# Mutating a minibinder against a bacterial DUF2911 protein

The target is a DUF2911 domain-containing protein from bacteria, possibly a single domain of it.

Target sequence: MKKYMLLLVLSTGIALSTKAQHENEDKSKRPSPPATVTETTSNGTKITIDYSQPSLKGRQLGSPDFVPFGKVWRTGANEATTFEVSKNVTVEGKALPAGKYGLFTIPGESQTTIIFNKVSQQWGAYKYDEKQDALRVTVPNAKGDIPVEKFTIQIAKDGKVSLIWAEWIVAFNVK

Starting minibinder: QSSEFREEIRETMSEILKQLKRYRNVSNEEARKILEEMMEMARYMEENGEDELEYEDFMQAIQKLFKEFMKALEKEQ

Predicted complex (target, then binder):
């Protein structure tokens, strides 16, 4: 009785957001599939980032209704992105102890704040607490020539971490 | 179109909250914790939800939590 009404409401909400995608039930084709990127930098630091890869689907990054500028974003989808370093490092010249962090961002029009939060396990950003930030760094945005449909994180062997989506490219250096 | 979508989000969250409130007297502690999580998420989305990505993520998460909630309710008390 009560569960059927809630199931109906949930089904309607899902149909609103996922209508075309339910016809193909391959799990690798979920809206924001999980991904892991791992690299051992030239100086021996292992960096591991676990995230989910949302797609643009014709939406405008930074618009009021799609990853709006000025608001904290979980840097991906679903669970907040996690960032783990095996050694004490510097990020853009500022100290960050070895450990695992929630990787949040505040995208802006010309620059982006990168946030390393001590709470590494949380869904979305609705419980984000800035008092738990271990480090914040602000870096300029770069602009890519070819729009990237699926949010992608890359780690170079020199410790450069790049966040890439649409024409938005944001990088920070881990040393 | 985006304003109609935001209104549908808000209306959907309001209905979800209404349905969840019908369970607020459940005595099972595990179920109560899951219920409170679902209600907290839905209240956040009702008050702040305008992001299509966030809505997609929310609907997936709340379905998962609802399954866990129903499993907790089925336990003998």
């Amino acid at each position: 009785m009560k569960k059927y009404m809630l199931l109906l409401v949930l089904s309607t909400g899902i149909a609103l957001s996922t209508k075309a995608q339910h016809e193909n039930e391959d799990k690798s084709k979920r809206p924001s599939p999980p991904a892991t990127v791992t690299e051992t930098t030239s100086n021996g630091t292992k960096i591991t980032i676990d995230y989910s890869q949302p797609s643009l689907k014709g939406r405008q990054l930074g618009s009021p209704d799609f990853v709006p500028f000025g608001k904290v974003w979980r840097t991906g989808a679903n669970e907040a992105t996690t960032f783990e370093v095996s050694k004490n490092v510097t990020v853009e010249g500022k100290a960050l102890p070895a450990g695992k962090y929630g990787l949040f961002t505040i995208p802006g029009e010309s620059q982006t704040t990168i946030i390393f939060n001590k709470v590494s396990q949380q869904w979305g950003a609705y419980k984000y607490d800035e008092k738990q930030d271990a480090l914040r760094v602000t870096v300029p945005n770069a602009k890519g020539d070819i729009p990237v449909e699926k949010f992608t994180i890359q780690i170079a062997k020199d410790g450069k971490v790049s966040l890439i989506w649409a024409e938005w490219i944001v990088a920070f250096n881990v040393k | 179109q985006s304003s109609e979508f935001r209104e549908e989000i808000r209306e959907t969250m309001s209905e979800i909250l209404k349905q969840l409130k019908r369970y607020r007297n459940v005595s099972n502690e595990e179920a109560r914790k899951i219920l409170e999580e679902m209600m907290e998420m839905a209240r956040y989305m009702e008050e702040n939800g305008e992001d299509e990505l966030e809505y997609e993520d929310f609907m997936q998460a709340i379905q998962k939590l609802f399954k866990e909630f129903m499993k907790a309710l089925e336990k003998e008390q």

All structures, and all gains, losses and ties in binding, are computed estimates rather than measurements.

## Helix 3 and the other binder helices

The first design, p.Glu54Asp/p.Asp57Glu, shortened one acidic side chain and lengthened another in binder helix 3. The starting binder, which served as the current lead, could not be placed reliably on the target, so neither residue had known partners. The pair was predicted to weaken binding and was dropped. Placement remained uncertain, leaving no contacts to explain the loss.

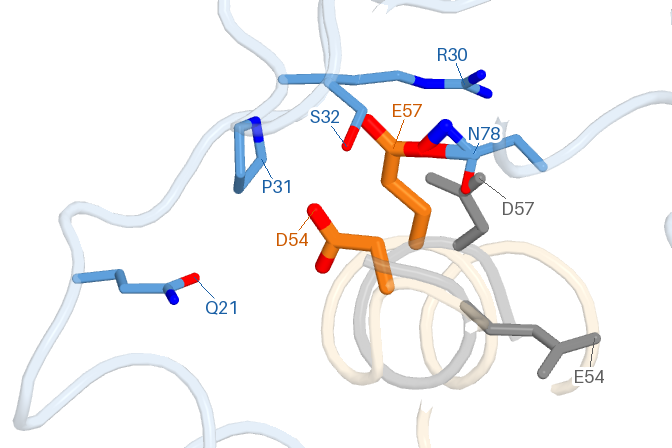
The p.Glu54Asp/p.Asp57Glu sites near target Arg30, Pro31 and Asn78, with the old binder overlaid on the new pose, old side chains gray, new ones orange and target residues blue. The close-ups each come from a single predicted structure, whose polar contacts are dashed; a bond that most other predictions lack is treated as absent in the text.

Next, p.Glu37Lys/p.Gln63Asn reversed a charge in helix 2 and shortened an amide in helix 3, both at sites without established contacts. Predicted binding weakened, and the model again offered no dependable pose from which to read a cause.

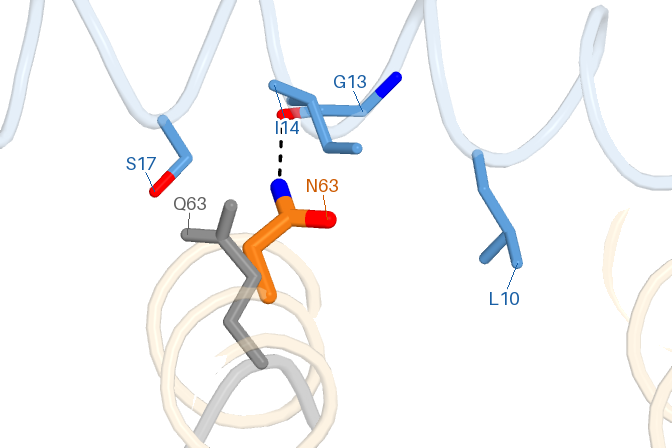
The p.Gln63Asn site with target Leu10, Gly13 and Ile14.

With p.Leu53Tyr/p.Asp57Glu/p.Phe58Tyr, helix 3 received two tyrosines and a longer acid in place of residues whose partners were unknown. This combination was predicted to weaken binding. Its pose was unresolved, and no single mutation could be blamed.

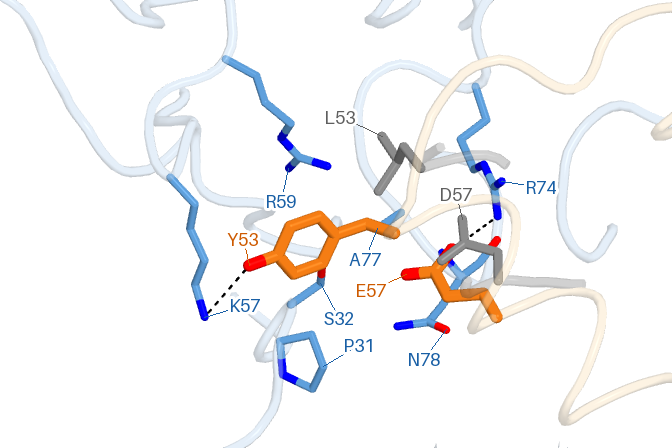
The p.Leu53Tyr and p.Asp57Glu sites with target Lys57, Arg59, Arg74 and Asn78.

The design p.Tyr23Trp/p.Phe66Pro replaced aromatic residues in helices 1 and 3, neither with a known contact. Weaker binding was predicted. No reliable pose emerged, although proline lacks a backbone amide hydrogen and may have disrupted helix 3.

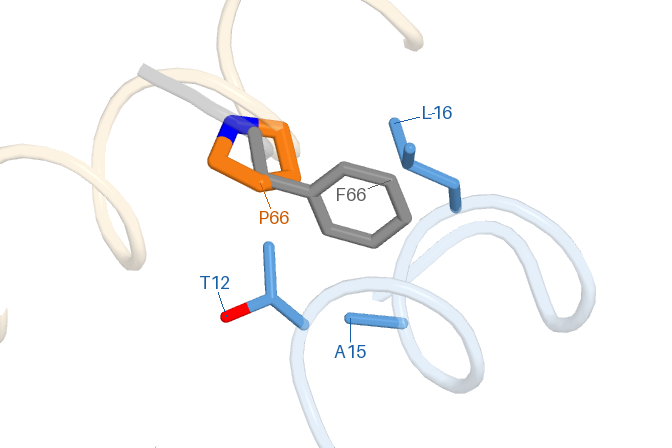
The p.Phe66Pro site with target Thr12, Ala15 and Leu16, the old binder overlaid on the new pose.

In p.Arg22Ser/p.Leu53Val, side chains of undetermined role in helices 1 and 3 became smaller. The change was predicted to weaken binding and left the pose uncertain. Both replacements favor helices less than the originals, which may have contributed.

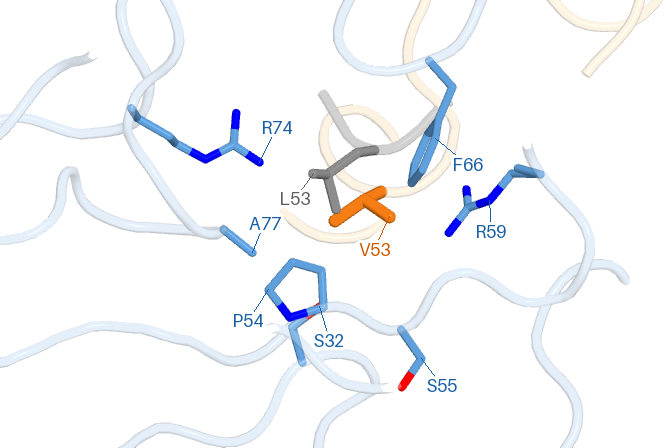
The p.Leu53Val site with target Pro54, Arg59 and Phe66.

## Helix 2, the adjoining loop and helix 3

The pair p.Glu40Arg/p.Phe58Met reversed a charge in helix 2 and exchanged a ring for a flexible chain in helix 3, again without known partners. Predicted binding was essentially unchanged, so the current lead stayed. A tie between two uncertain poses said little about either site.

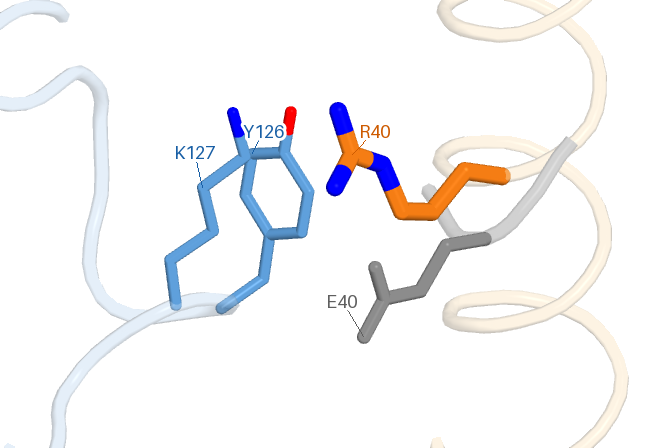
The p.Glu40Arg site with target Tyr126 and Lys127.

Then p.Asp51Lys/p.Tyr55Thr made a loop residue positive and removed a ring from helix 3, where contacts were likewise undefined. These mutations were predicted to weaken binding and were discarded. No trustworthy interface was available to show why.

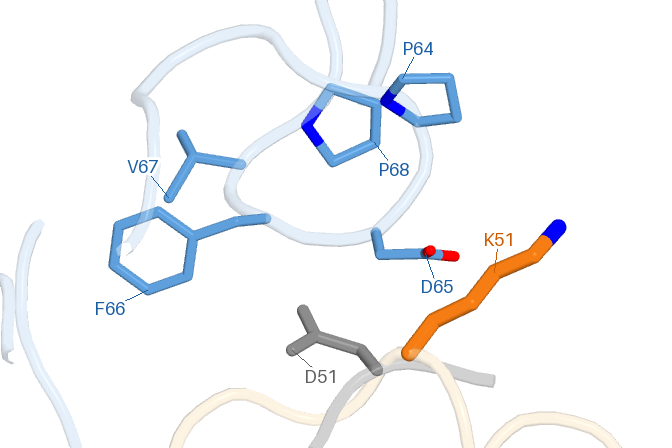
The p.Asp51Lys site with target Asp65, Phe66 and Val67.

The design p.Glu52Gln/p.Phe58Tyr neutralized an acid and added a hydroxyl in helix 3, at two more sites without assigned partners. It was predicted to strengthen binding and became the current lead.

The binder now had a credible pose. Its Gln52 lay against target Arg59 and Asp65, hydrogen bonding to Asp65 through a backbone pairing and an additional bond. Binder Tyr58 rested on target Trp123 and Tyr126 and hydrogen bonded to the backbone of Ala125 and Tyr126. An amide probably suited the neighboring aspartate better than an acid, while tyrosine offered both a ring and a polar tip. Neither mutation was tested alone, and Tyr58 had already appeared in a losing combination.

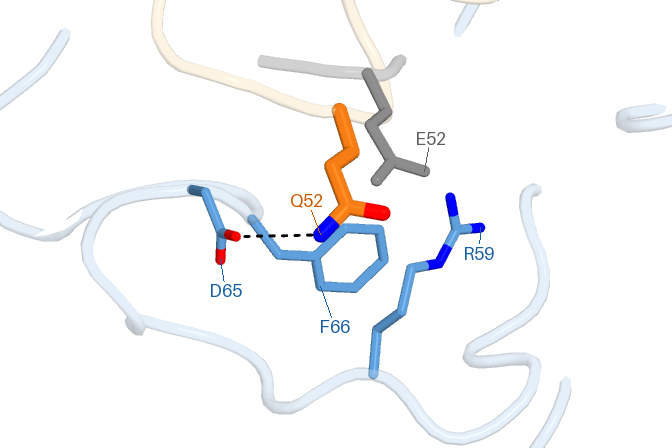
The p.Glu52Gln site with target Arg59, Asp65 and Phe66.

Building on this, p.Phe5Leu/p.Gln60Val/p.Lys64Glu altered helices 1 and 3. Binder Phe5 had grazed target Asp65, Gln60 had grazed target Pro31, and Lys64 had sat near the similarly charged target Arg30. The trio was predicted to strengthen binding greatly, and all three mutations entered the current lead.

Binder Glu64 formed a salt bridge with target Arg30, Val60 packed against Arg30 and Pro31, and Leu5 remained marginal. Turning repulsion into attraction, with added nonpolar packing nearby, plausibly drove the gain. The pose also shifted, bringing binder Leu53 onto target Val67 and pairing binder Glu56 and Lys71 with target Lys57 and Glu25. Contacts with target Pro68 and a hydrogen bond from binder Glu37 to target Tyr126 were lost.

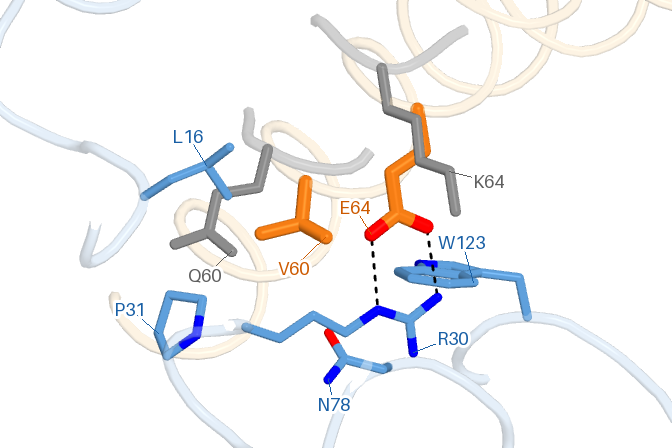
The p.Gln60Val/p.Lys64Glu sites with target Arg30, Pro31 and Trp123.

## The contact faces of helices 1 and 2

The next design was p.Leu5Phe/p.Glu8Ile/p.Glu40Arg. Binder Leu5 had only brushed target Asp65 and Glu8 had no stable partner, whereas Glu40 had packed on target Tyr126 and formed a salt bridge with Lys127. A large weakening of binding was predicted, and the design was rejected.

In a shifted pose, binder Phe5 leaned on target Asp65, Ile8 found no partner, and Arg40 faced the positive charge of target Lys127. That repulsion was the likeliest cause, though it was not isolated. Arg40 had been tolerated in the earlier tie, perhaps because there was then no settled interface to disturb.

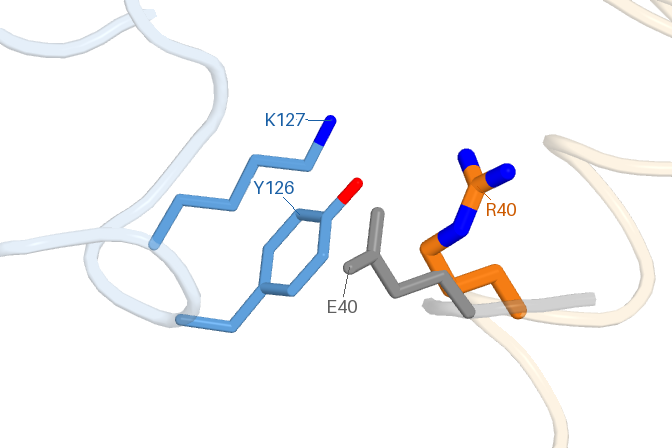
The p.Glu40Arg site beside target Tyr126 and Lys127.

In p.Glu8Asp/p.Glu37Ala, two binder glutamates were shortened: Glu8, which lacked a steady contact, and Glu37, which just reached target Tyr126. The pair was predicted to weaken binding and was not kept.

Binder Asp8 gained a salt bridge with target Lys3, and other residues gained packing on target Lys3, Leu6 and Leu7. Binder Ala37 made no steady contact, and the bridge from binder Lys71 to target Glu25 disappeared. This mix did not clearly explain the result.

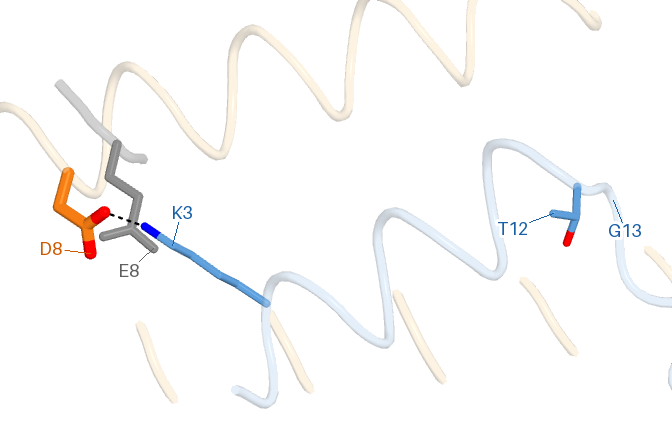
The p.Glu8Asp site with target Lys3, Thr12 and Gly13.

## Along helix 3 and its neighbors

The design p.Tyr23Phe/p.Leu53Asp/p.Tyr55Phe removed hydroxyls from two binder tyrosines without stable target contacts. It also replaced Leu53, which had nestled among target Pro54, Phe66 and Val67. Predicted binding weakened sharply, so the current lead stood.

The pose was no longer reliable. Placing a carboxylate in that nonpolar patch was probably costly. Tyrosine and valine at position 53 had also appeared in losing designs, consistent with a preference for leucine, although each came with other mutations.

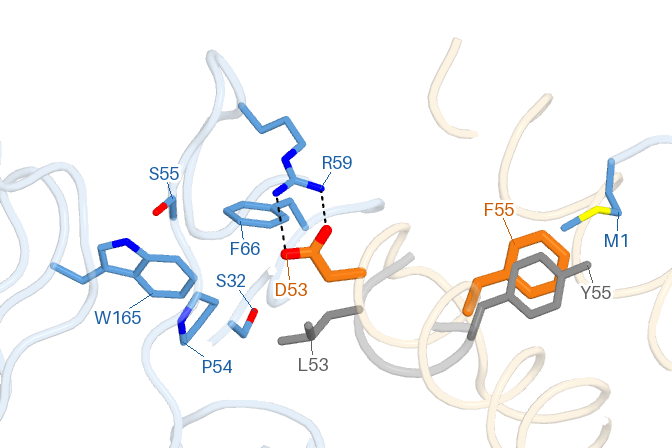
The p.Leu53Asp and p.Tyr55Phe sites with target Pro54, Arg59, Phe66 and Trp165.

Next came p.Glu50Asn/p.Gln63Lys. Binder Glu50, in the loop, had skimmed target Pro64 and Asp65, while Gln63 in helix 3 had no lasting partner. Binding was predicted to strengthen, and both mutations joined the current lead.

Binder Asn50 kept the same light contacts, and Lys63 packed on target Leu6. Binder Thr12, Glu15 and Ile16 settled against target Lys3, Leu7 and Leu10, respectively, while the bridge from binder Lys71 to target Glu25 was lost. Removing a negative charge near target Asp65 may have helped, as may lysine's long hydrocarbon stem lying against a leucine.

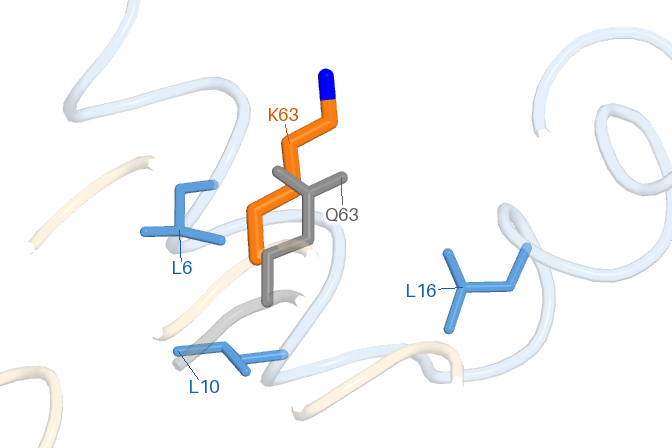
The p.Gln63Lys site with target Leu6, Leu10 and Leu16.

The pair p.Met41Ile/p.Phe66Glu changed two hydrophobic binder residues. Met41 in helix 2 had touched target Trp123 and Tyr126, and Phe66 had covered target Val9 and Leu10. The design was predicted to weaken binding and was set aside.

Binder Ile41 reached only target Tyr126, and Glu66 lay against target Leu6 and Leu10. The pose moved, restoring hydrogen bonds from binder Tyr58 to the target backbone but losing contacts from binder Glu15 and Met59 to the target's N-terminal helix. Shorter reach at position 41 and a charge among leucines probably outweighed those bonds.

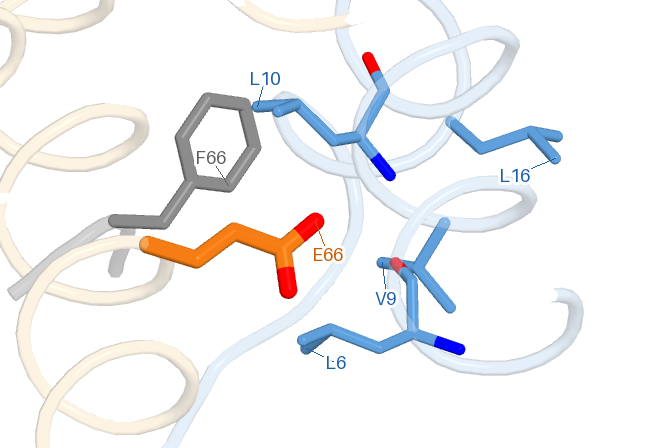
The p.Phe66Glu site with target Leu6, Val9 and Leu10.

The design p.Asp57Met/p.Lys67Arg altered two charged residues in helix 3. Binder Asp57 had fitted against target Arg74, Ala77 and Asn78, forming a salt bridge with Arg74 and a hydrogen bond to the Asn78 backbone. Binder Lys67 had paired with target Glu25. The mutations were predicted to weaken binding severely and were discarded.

No dependable pose remained. Arginine preserved the charge at position 67, but methionine could not reproduce aspartate's polar interactions, making position 57 the likelier cause. Both earlier designs with Glu57 had also lost, so length may matter as well as charge.

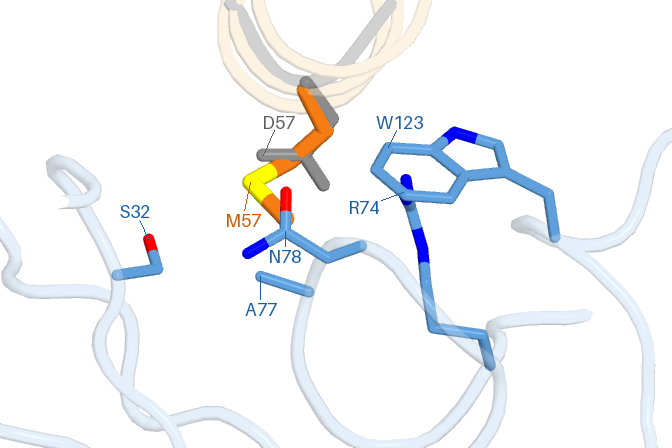
The p.Asp57Met site with target Arg74, Ala77 and Asn78, the variant overlaid on the earlier design's pose.

## The assembled interface

The best design carried p.Phe5Leu/p.Glu50Asn/p.Glu52Gln/p.Phe58Tyr/p.Gln60Val/p.Gln63Lys/p.Lys64Glu. It had a confidently modelled interface and was predicted to bind far more strongly than the starting binder.

Final minibinder: QSSELREEIRETMSEILKQLKRYRNVSNEEARKILEEMMEMARYMEENGNDQLEYEDYMVAIKELFKEFMKALEKEQ

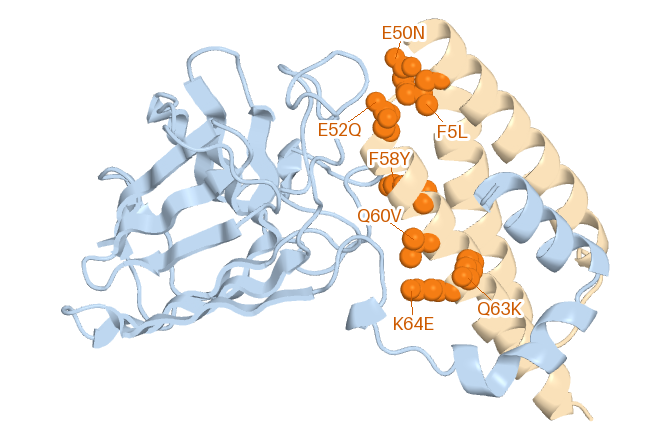
The final complex, with the target pale blue, the binder pale orange and side chains that differ from the start shown as orange spheres.

Because mutations were always made in groups, preferences at individual positions are inferences. The predictions favored an interface centered on binder helix 3, with charges matched to the target's loops: Asp57 for target Arg74, Glu64 for Arg30 and, from helix 2, Glu40 for Lys127. Binder Glu54, Glu56 and Lys67 added salt bridges to target Lys71, Lys57 and Glu25. Near target Asp65, neutral amides at binder positions 50 and 52 were favored.

The models also favored nonpolar packing: binder Leu53 against target Pro54, Phe66 and Val67, Val60 against Pro31, and Met41 and Tyr58 against Trp123 and Tyr126. The target's N-terminal helix was best served by hydrophobic or long side chains, including binder Ile16, Lys63 and Phe66.

The predictions argued against positive charges at binder positions 40 and 64, acids at 53 and 66, proline within helix 3, and replacing the short carboxylate at 57.